# Antibody Fv variants against a bacterial orphan protein

The target is an orphan protein from bacteria.

Target sequence: MKKTIALTHPKIKTARLVDSIKHDIKKYLGRERRKALPEGTDYWTFDCQFGATQETAVEVFTSEINKKIDEAVEQELTGFYVEILARAAAHKPKTDTTQND

Starting Fv, numbered sequentially along each chain: VH: EVQLVESGGGLVKPGGSLRLSCAASGFTFSDYQMHWVRQTPEKRLEWVATISQSGNRTYFPDSVKGRFTISRDNAKNSLYLQMNSLRAEDTAVYYCARWRSEIGRRLEAYFDVWGQGTTVTVSS VL: DIVMTQTPLSLSVTPGQPASISCKSSQRLVLSDGNSFLNWYLQKPGQSPQLLIYYASKRASGVPDRFSGSGSGTDFTLKISRVEAEDVGVYYCMQAVQFPFTFGGGTKVEIK

Predicted complex (target, then binder):
Amino acid sequence: MKKTIALTHPKIKTARLVDSIKHDIKKYLGRERRKALPEGTDYWTFDCQFGATQETAVEVFTSEINKKIDEAVEQELTGFYVEILARAAAHKPKTDTTQND
Amino acid sequence: EVQLVESGGGLVKPGGSLRLSCAASGFTFSDYQMHWVRQTPEKRLEWVATISQSGNRTYFPDSVKGRFTISRDNAKNSLYLQMNSLRAEDTAVYYCARWRSEIGRRLEAYFDVWGQGTTVTVSS
Amino acid sequence: DIVMTQTPLSLSVTPGQPASISCKSSQRLVLSDGNSFLNWYLQKPGQSPQLLIYYASKRASGVPDRFSGSGSGTDFTLKISRVEAEDVGVYYCMQAVQFPFTFGGGTKVEIK
């Protein structure tokens, strides 16, 4: 997901629009987590960016996205940029089972 | 105290290469997107490179794209600019700059800390 | 690319008098409400640039209230209500709306 998302709508109140946006992001994360993992990987993780624009976006944790949306609303922005890219990852190498299993 | 210290500037012939370094201190380096900004002899400021906190994303203007590479080593609190195929128009003072971007209590998107600069001269 | 045009190129000002610097962009610098990531930097002699104004009109920490920024869209202004000797240097506007980030050509402020 790489999107510039509007926080204003001619007929929808901002609070309802925000709830819809957060719900769509939650659904997107859920769908990506259910995808089949490539061989040699253990779980899906996400590389996220957030900003008022794409050009000013910085890396954020997935868990911060909803808070960042609320901050954008508080600042009265009419939109924001969010990027959420799934990446298949592996746990640390498990060649030494005496320490990390 | 927050500090950025550039090094590695010098005189190089056109077509040559140079690697600049920036040592960061006084803050958690890995929390910040970093940039290189250069100042020409005519005193114009030009943005030349961006690197994200993890180093996974980089951005360049067309004037240096394909010739310059930006990298960082978060364990060493260091930022680098590799400059290849140098041209006379690359002559400048090169600044390392810390980016601040926030939408919380204040809308911020600016370079909040700059180093002292290191001079690159490309001459033949 | 967004071209940022500053006028004048230089100012010579009697201490205590006002100064005004114009920055015009070749494209609208539009965030949602007409405001934008338009910044002003001051480079004092022998120093690196330092942030003065961000988001067109907000003063950076420690910046005296004699500095004010205004404008929206394509037209932005930095004003110094009473120029002091320490205000000497080159002033740059900068847009952070679109890559490549671009600066104005600079305005040199000197004391008469």
């Amino acid at each position: 997901m790489k999107k510039t998302i509007a926080l204003t709508h001619p007929k929808i109140k901002t609070a309802r629009l925000v709830d819809s946006i957060k719900h769509d992001i939650k659904k997107y994360l859920g769908r990506e987590r259910r995808k089949a993992l490539p061989e040699g990987t253990d779980y899906w993780t996400f590389d996220c960016q957030f900003g008022a624009t794409q050009e000013t976006a910085v890396e954020v944790f997935t868990s911060e996205i909803n808070k960042k949306i609320d901050e954008a609303v508080e600042q009265e922005l009419t939109g924001f940029y969010v990027e959420i890219l799934a990446r298949a990852a592996a746990h640390k190498p498990k060649t030494d089972t005496t320490q990390n299993d | 105290e927050v500090q950025l210290v550039e090094s590695g500037g010098g005189l190089v012939k056109p077509g040559g290469s140079l690697r600049l370094s920036c040592a960061a201190s006084g803050f958690t380096f890995s929390d910040y997107q970093m940039h290189w900004v250069r100042q020409t002899p005519e005193k114009r400021l030009e943005w030349v490179a961006t690197i994200s906190q993890s180093g996974n994303r980089t951005y360049f203007p067309d004037s240096v794209k394909g010739r310059f590479t930006i990298s960082r080593d978060n364990a060493k609190n260091s930022l680098y600019l590799q400059m290849n195929s140098l041209r006379a128009e690359d002559t400048a003072v090169y600044y390392c700059a810390r980016w601040r971007s926030e939408i919380g209590r204040r809308l911020e998107a600016y370079f909040d800390v700059w180093g002292q600069g290191t001079t690159v001269t490309v001459s033949s | 690319d967004i071209v940022m045009t500053q006028t004048p190129l230089s100012l010579s000002v009697t201490p205590g008098q006002p100064a005004s610097i114009s920055c015009k962009s070749s494209q609208r610098l539009v965030l949602s409400d007409g405001n934008s990531f338009l910044n002003w930097y001051l480079q004092k002699p022998g120093q690196s640039p330092q942030l003065l104004i961000y988001y067109a009109s907000k003063r950076a920490s420690g910046v005296p209230d004699r500095f004010s920024g205004s404008g929206s869209g394509t037209d932005f202004t930095l004003k110094i209500s009473r120029v002091e000797a320490e205000d000497v240097g080159v002033y740059y506007c900068m847009q952070a709306v679109q890559f490549p980030f671009t600066f104005g050509g600079g305005t040199k402020v000197e004391i008469k």

All structures and binding outcomes here are predictions from a computer model's assessment of the interface, not measurements.

## 1. Heavy Gln33Phe

Heavy Gln33, in CDR-H1, rests against target Val58. Replacing it with phenylalanine is predicted to impair binding, so the starting design remains the baseline. The variant has no reliable pose from which to read contacts. A hydrophobic ring seems a reasonable partner for valine, but it may be too rigid for this space.

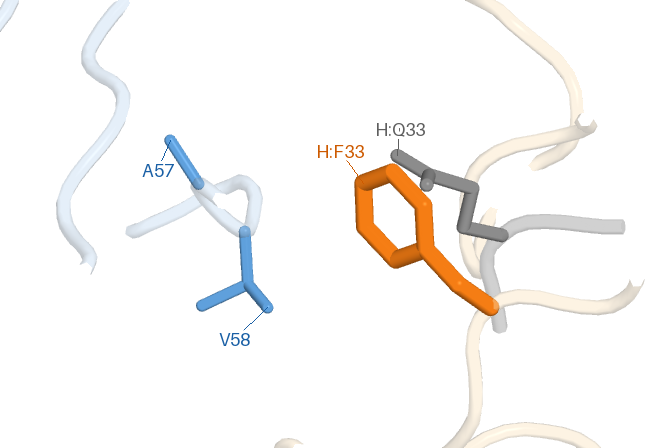
Heavy Gln33Phe beside target Ala57 and Val58, with the old side chain gray, the new one orange and target residues blue. Dashes in these pictures mark polar contacts in a single prediction; only those that persist from model to model count as bonds in the text.

## 2. Heavy Gln53Arg

Arginine replaces heavy Gln53 of CDR-H2, which lies against target Glu59 and hydrogen-bonds to its backbone. The result is a large predicted loss, and the model cannot place the antibody with confidence. A positive charge near glutamate probably does not make up for disturbing a backbone hydrogen bond that depends on glutamine's length and geometry.

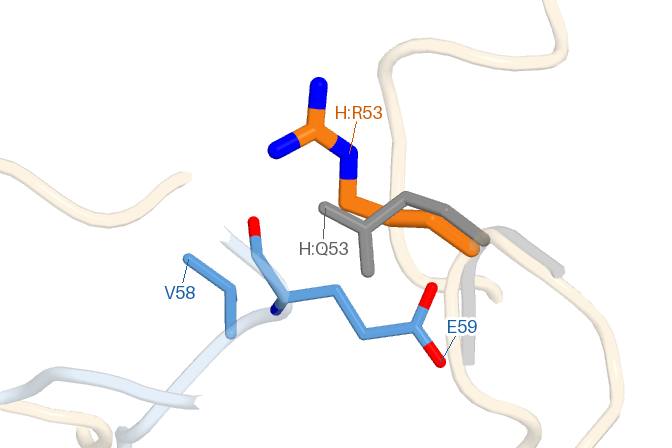
Heavy Gln53Arg, overlaid on the baseline pose, near target Val58 and Glu59.

## 3. Heavy Ser54Glu + heavy Leu107Tyr

Heavy Ser54, in CDR-H2, hydrogen-bonds to target Glu59 through both backbone and side chain, while heavy Leu107, in CDR-H3, contacts target Gln75 and Leu77. Changing them to glutamate and tyrosine is predicted to impair binding severely. No dependable pose emerges. The new carboxylate may repel Glu59, and tyrosine may crowd the leucine's site, but their effects cannot be separated.

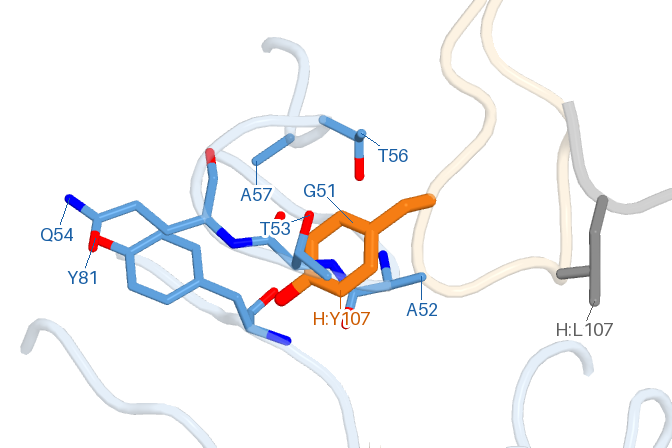
Heavy Leu107Tyr, overlaid on the baseline pose, with target residues including Ala52, Thr53, Thr56 and Tyr81.

## 4. Heavy Gln53Lys + light Phe37His

This design puts lysine at heavy Gln53, the partner of target Glu59's backbone, and histidine at light Phe37, which covers target Ala52 and Thr56 from CDR-L1. A large predicted loss follows, with the binding geometry unresolved. Lysine may fail to reproduce the amide's hydrogen bond, and histidine offers a smaller, more polar ring. Either could be responsible.

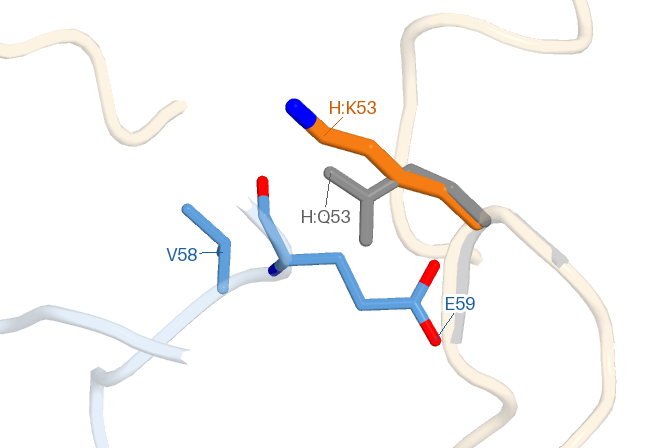
Heavy Gln53Lys, overlaid on the baseline pose, beside target Val58 and Glu59.

## 5. Heavy Gln53Phe + heavy Arg57Ala

Both mutations fall in CDR-H2, where heavy Gln53 engages target Glu59 and heavy Arg57 lies along target Gln49 and forms a salt bridge with Glu83. Together they are predicted to impair binding greatly. The pose is uncertain, but phenylalanine cannot supply the old hydrogen bond, nor alanine the salt bridge, so both may contribute.

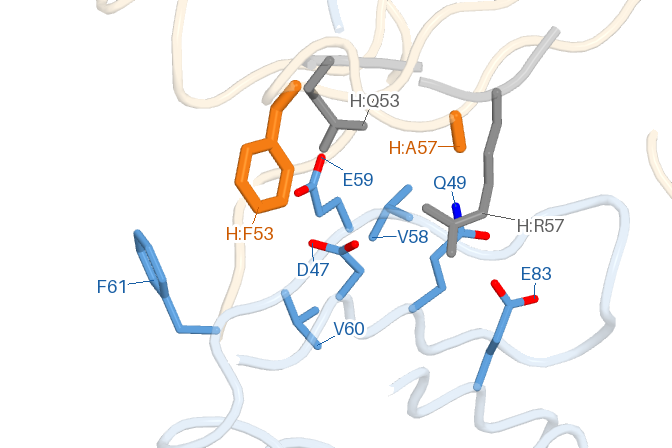
Heavy Gln53Phe + heavy Arg57Ala among target residues including Asp47, Gln49, Glu59 and Glu83.

## 6. Heavy Ser52Asp

Heavy Ser52, another CDR-H2 residue that touches and hydrogen-bonds to target Glu59, becomes aspartate. This single mutation brings a large predicted loss and leaves no trustworthy pose. The likely cause is electrostatic: a hydroxyl that can donate a hydrogen bond to the glutamate gives way to a carboxylate that repels it.

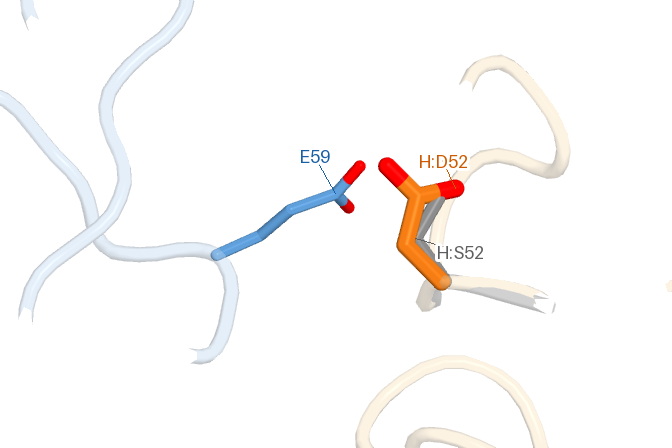
Heavy Ser52Asp, overlaid on the baseline pose, next to target Glu59.

## 7. Light Ala96Thr

Light Ala96, in CDR-L3, only grazes target Thr53 and Thr56. Threonine in its place is predicted to impair binding sharply. The model settles on no clear pose, and alanine's faint contacts do not explain so large an effect. One possibility is that a polar side chain branching close to the backbone fits poorly here.

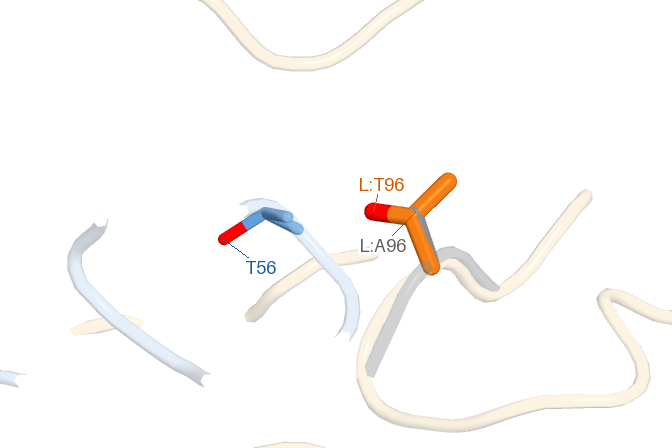
Light Ala96Thr, overlaid on the baseline pose, near target Thr56.

## 8. Heavy Ile103Tyr

Heavy Ile103 reaches from CDR-H3 into a mostly hydrophobic patch formed by target Phe50, Ala52, Glu71, Ala72 and Leu77. With tyrosine there, the predicted loss is large. New contacts cannot be assigned reliably, but the long ring and its hydroxyl probably fit badly in a site that accommodates a compact aliphatic group.

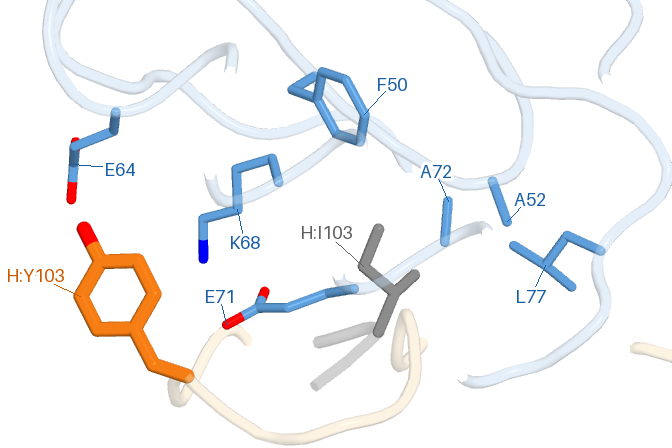
Heavy Ile103Tyr, overlaid on the baseline pose, with target residues including Phe50, Ala52, Glu71, Ala72 and Leu77.

## 9. Heavy Ile103Gln

The same isoleucine, nestled among target Phe50, Ala72, Leu77 and their neighbors, now becomes glutamine. Predicted binding again falls steeply, without a credible pose, and the starting design is still the baseline. Glutamine is slimmer than tyrosine, so bulk alone is unlikely to explain both results. Each brings a polar group to a surface that appears to prefer hydrocarbon.

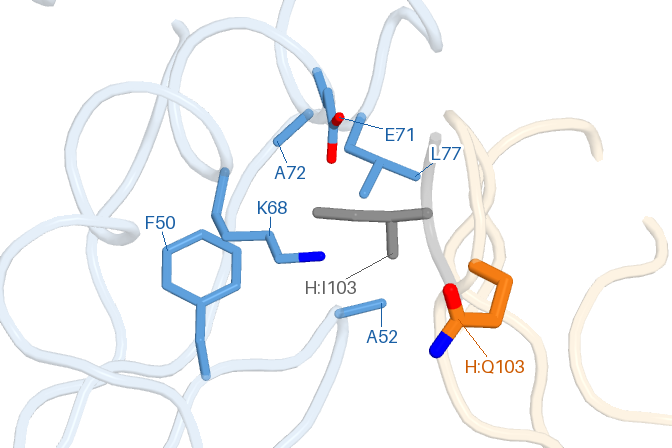
Heavy Ile103Gln, overlaid on the baseline pose, with target residues including Phe50, Ala52, Ala72 and Leu77.

## 10. Heavy Asn56Ile

Heavy Asn56, in CDR-H2, makes only marginal contact with target Glu59. Isoleucine here yields a predicted gain, and this design becomes the baseline. The new side chain sits against target Asp47. It probably adds surface contact at little cost, since the asparagine has no hydrogen bond to the target to give up.

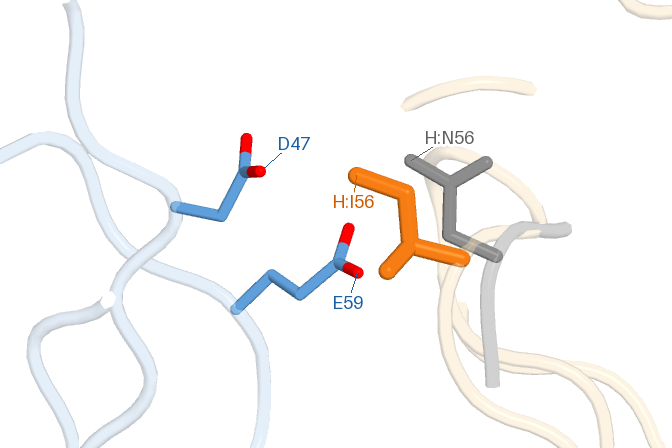
Heavy Asn56Ile with target Asp47 and Glu59.

## 11. Heavy Gln33Arg

In the new baseline, heavy Gln33 just brushes target Ala57 and Val58. Arginine leaves predicted binding essentially unchanged and is not carried forward.

Heavy Arg33 hydrogen-bonds to the backbone of target Glu55 and Ala57. Elsewhere, heavy Arg57 gains a hydrogen bond to the backbone of target Asp47 and heavy Trp99 meets target Thr56, while light Ser32 loses its bond to the backbone of target Thr78. Flexible arginine seems to fit where phenylalanine does not, though the cost of desolvating and ordering it may cancel the added bonds.

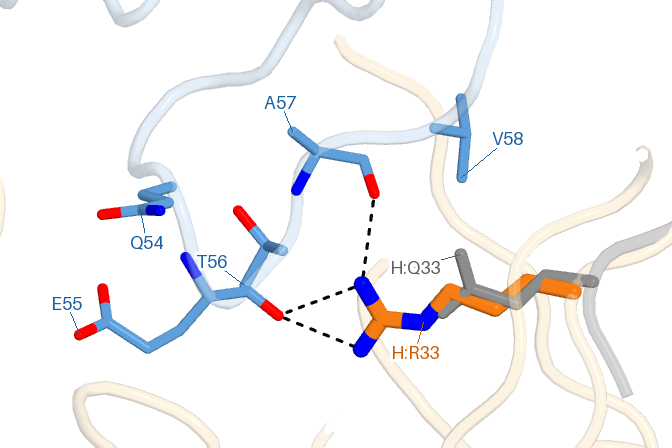
Heavy Gln33Arg alongside target Gln54 through Val58.

## 12. Heavy Gln33Arg + light Val97Leu

Arginine again replaces heavy Gln33 near target Ala57 and Val58, and leucine replaces light Val97, a CDR-L3 residue at the fringe of target Glu55. The pair is predicted to impair binding, so the baseline stands.

The contact changes seen with arginine alone recur. In addition, light Leu97 skims target Thr53 and Glu55, and light Leu31 settles against Thr53. Comparison with design 11 points to the leucine as unfavorable in this combination, although the contacts do not show why.

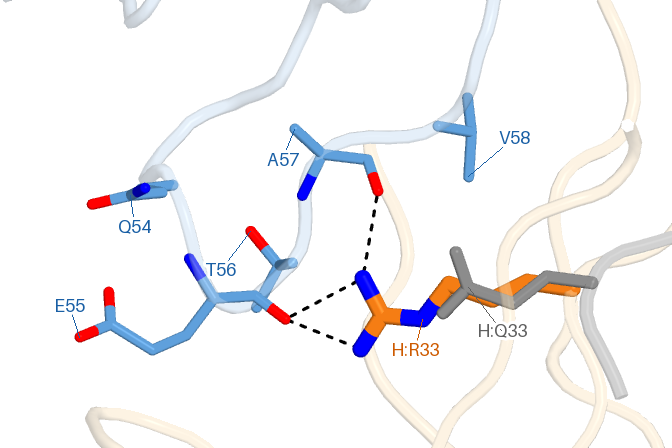
Heavy Gln33Arg in the double mutant, with target Gln54 through Val58.

## 13. Light Phe37Ala

Alanine removes the ring of light Phe37, which lies over target Ala52 and Thr56. The outcome is a large predicted loss, with no well-defined complex. A methyl group presumably cannot span the gap to these small residues, and the ring may also support the neighboring antibody loops.

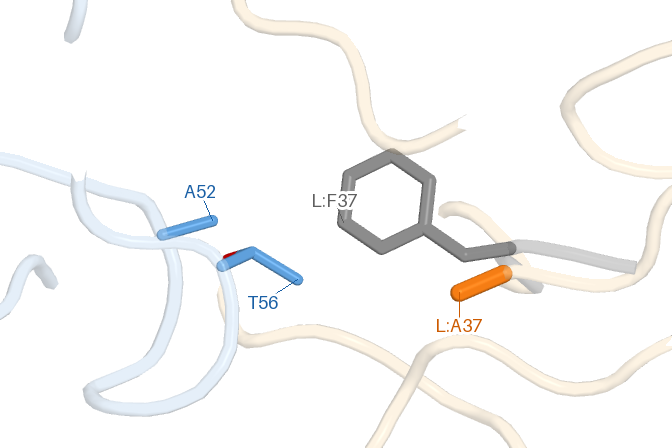
Light Phe37Ala opposite target Ala52 and Thr56.

## 14. Heavy Ile56Ser + heavy Ile103Leu

In the baseline, heavy Ile56 contacts target Asp47, and heavy Ile103 contacts target Phe50, Ala52 and Ala72. Substituting serine and leucine, respectively, gives a predicted loss, and both isoleucines stay.

Heavy Ser56 hydrogen-bonds to target Glu59, while heavy Leu103 touches target Phe50 and Leu77 but no longer packs against the alanines. Heavy Ser101 picks up target Val58, but heavy Arg57 loses a salt bridge to Glu59 and light Ser32 releases target Thr78. Altered packing at either mutated position may outweigh the new hydrogen bond.

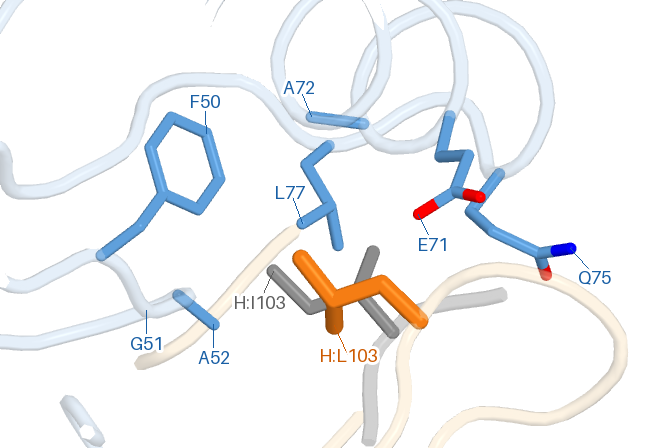
Heavy Ile103Leu among target residues including Phe50, Ala52, Ala72 and Leu77.

## 15. Light Ala96Phe + light Val97Leu

These adjacent CDR-L3 residues make only glancing contacts, light Ala96 with target Thr56 and light Val97 with target Glu55. Enlarging them to phenylalanine and leucine is predicted to improve binding greatly, and both mutations join the baseline.

Light Phe96 presses against Thr56, whereas light Leu97 still scarcely reaches Glu55. Light Asp33 now contacts target Leu77 and takes over from light Ser32 in bonding to the backbone of target Thr78. Ser32 also stops packing against Thr78, light Phe37 leaves target Ala52, and heavy Arg57 gains a hydrogen bond to the backbone of target Asp47.

The ring plausibly fills space that alanine leaves empty, without threonine's early branch or hydroxyl. It is never tested alone, however, so the gain belongs to the pair.

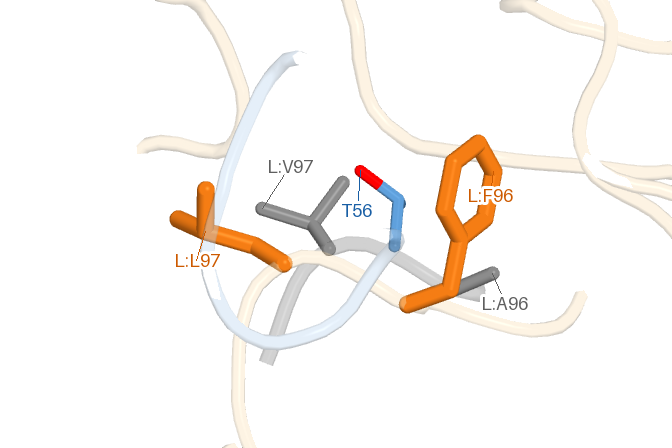
Light Ala96Phe + light Val97Leu with target Thr56.

## 16. Heavy Arg57Gln

Heavy Arg57 now forms salt bridges with target Glu59 and Glu83, lies along Gln49 and hydrogen-bonds to the backbone of Asp47. Glutamine is predicted to impair binding and is not kept. It stays against Gln49 and hydrogen-bonds to both Gln49 and Glu83, but heavy Ile56 loses contact with Asp47. A shorter, neutral amide seems an incomplete substitute for arginine on this acidic surface.

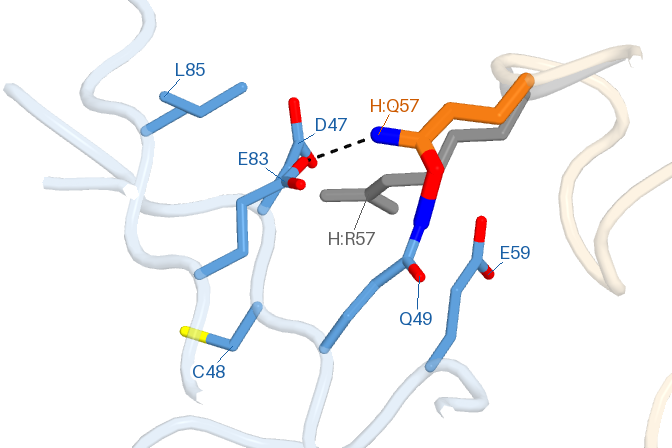
Heavy Arg57Gln among target residues including Asp47, Gln49, Glu59 and Glu83.

## The final design and what the predictions favor

The best overall is design 15, carrying heavy Asn56Ile + light Ala96Phe + light Val97Leu. It has a confidently modelled interface and a large predicted gain over the start.

Final sequence: VH: EVQLVESGGGLVKPGGSLRLSCAASGFTFSDYQMHWVRQTPEKRLEWVATISQSGIRTYFPDSVKGRFTISRDNAKNSLYLQMNSLRAEDTAVYYCARWRSEIGRRLEAYFDVWGQGTTVTVSS VL: DIVMTQTPLSLSVTPGQPASISCKSSQRLVLSDGNSFLNWYLQKPGQSPQLLIYYASKRASGVPDRFSGSGSGTDFTLKISRVEAEDVGVYYCMQFLQFPFTFGGGTKVEIK

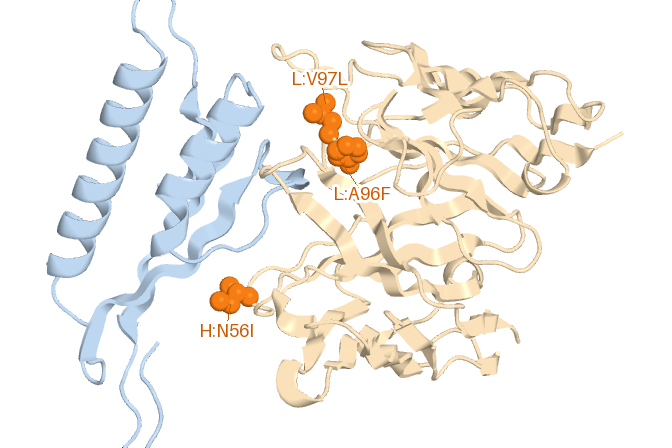
The final complex, with the target pale blue, the antibody pale orange and side chains that differ from the start as orange spheres.

Against the target's acidic surface, the predictions favor neutral hydrogen-bonding residues around Glu59, namely heavy Ser52, Gln53 and Ser54. Heavy Arg57 supplies the positive charge for target Glu59 and Glu83, and heavy Ile56 adds packing at target Asp47.

The hydrophobic patch around target Phe50, Ala72 and Leu77 is best served by compact, aliphatic heavy Ile103. Heavy Leu107 sits alongside it, and the backbone of heavy Gly104 and Arg105 bonds to target Gln75. Over target Thr53, Glu55 and Thr56, the favored arrangement is aromatic: light Phe37, Phe99 and Phe96, the last tested only with light Leu97.

The predictions argue against acidic residues beside target Glu59, polar groups at heavy 103, phenylalanine at heavy 33, threonine at light 96, and removing the ring at light 37 or the charge at heavy 57. Extra positive charge is no shortcut either: arginine brings no predicted gain at heavy 33 and a large predicted loss at heavy 53.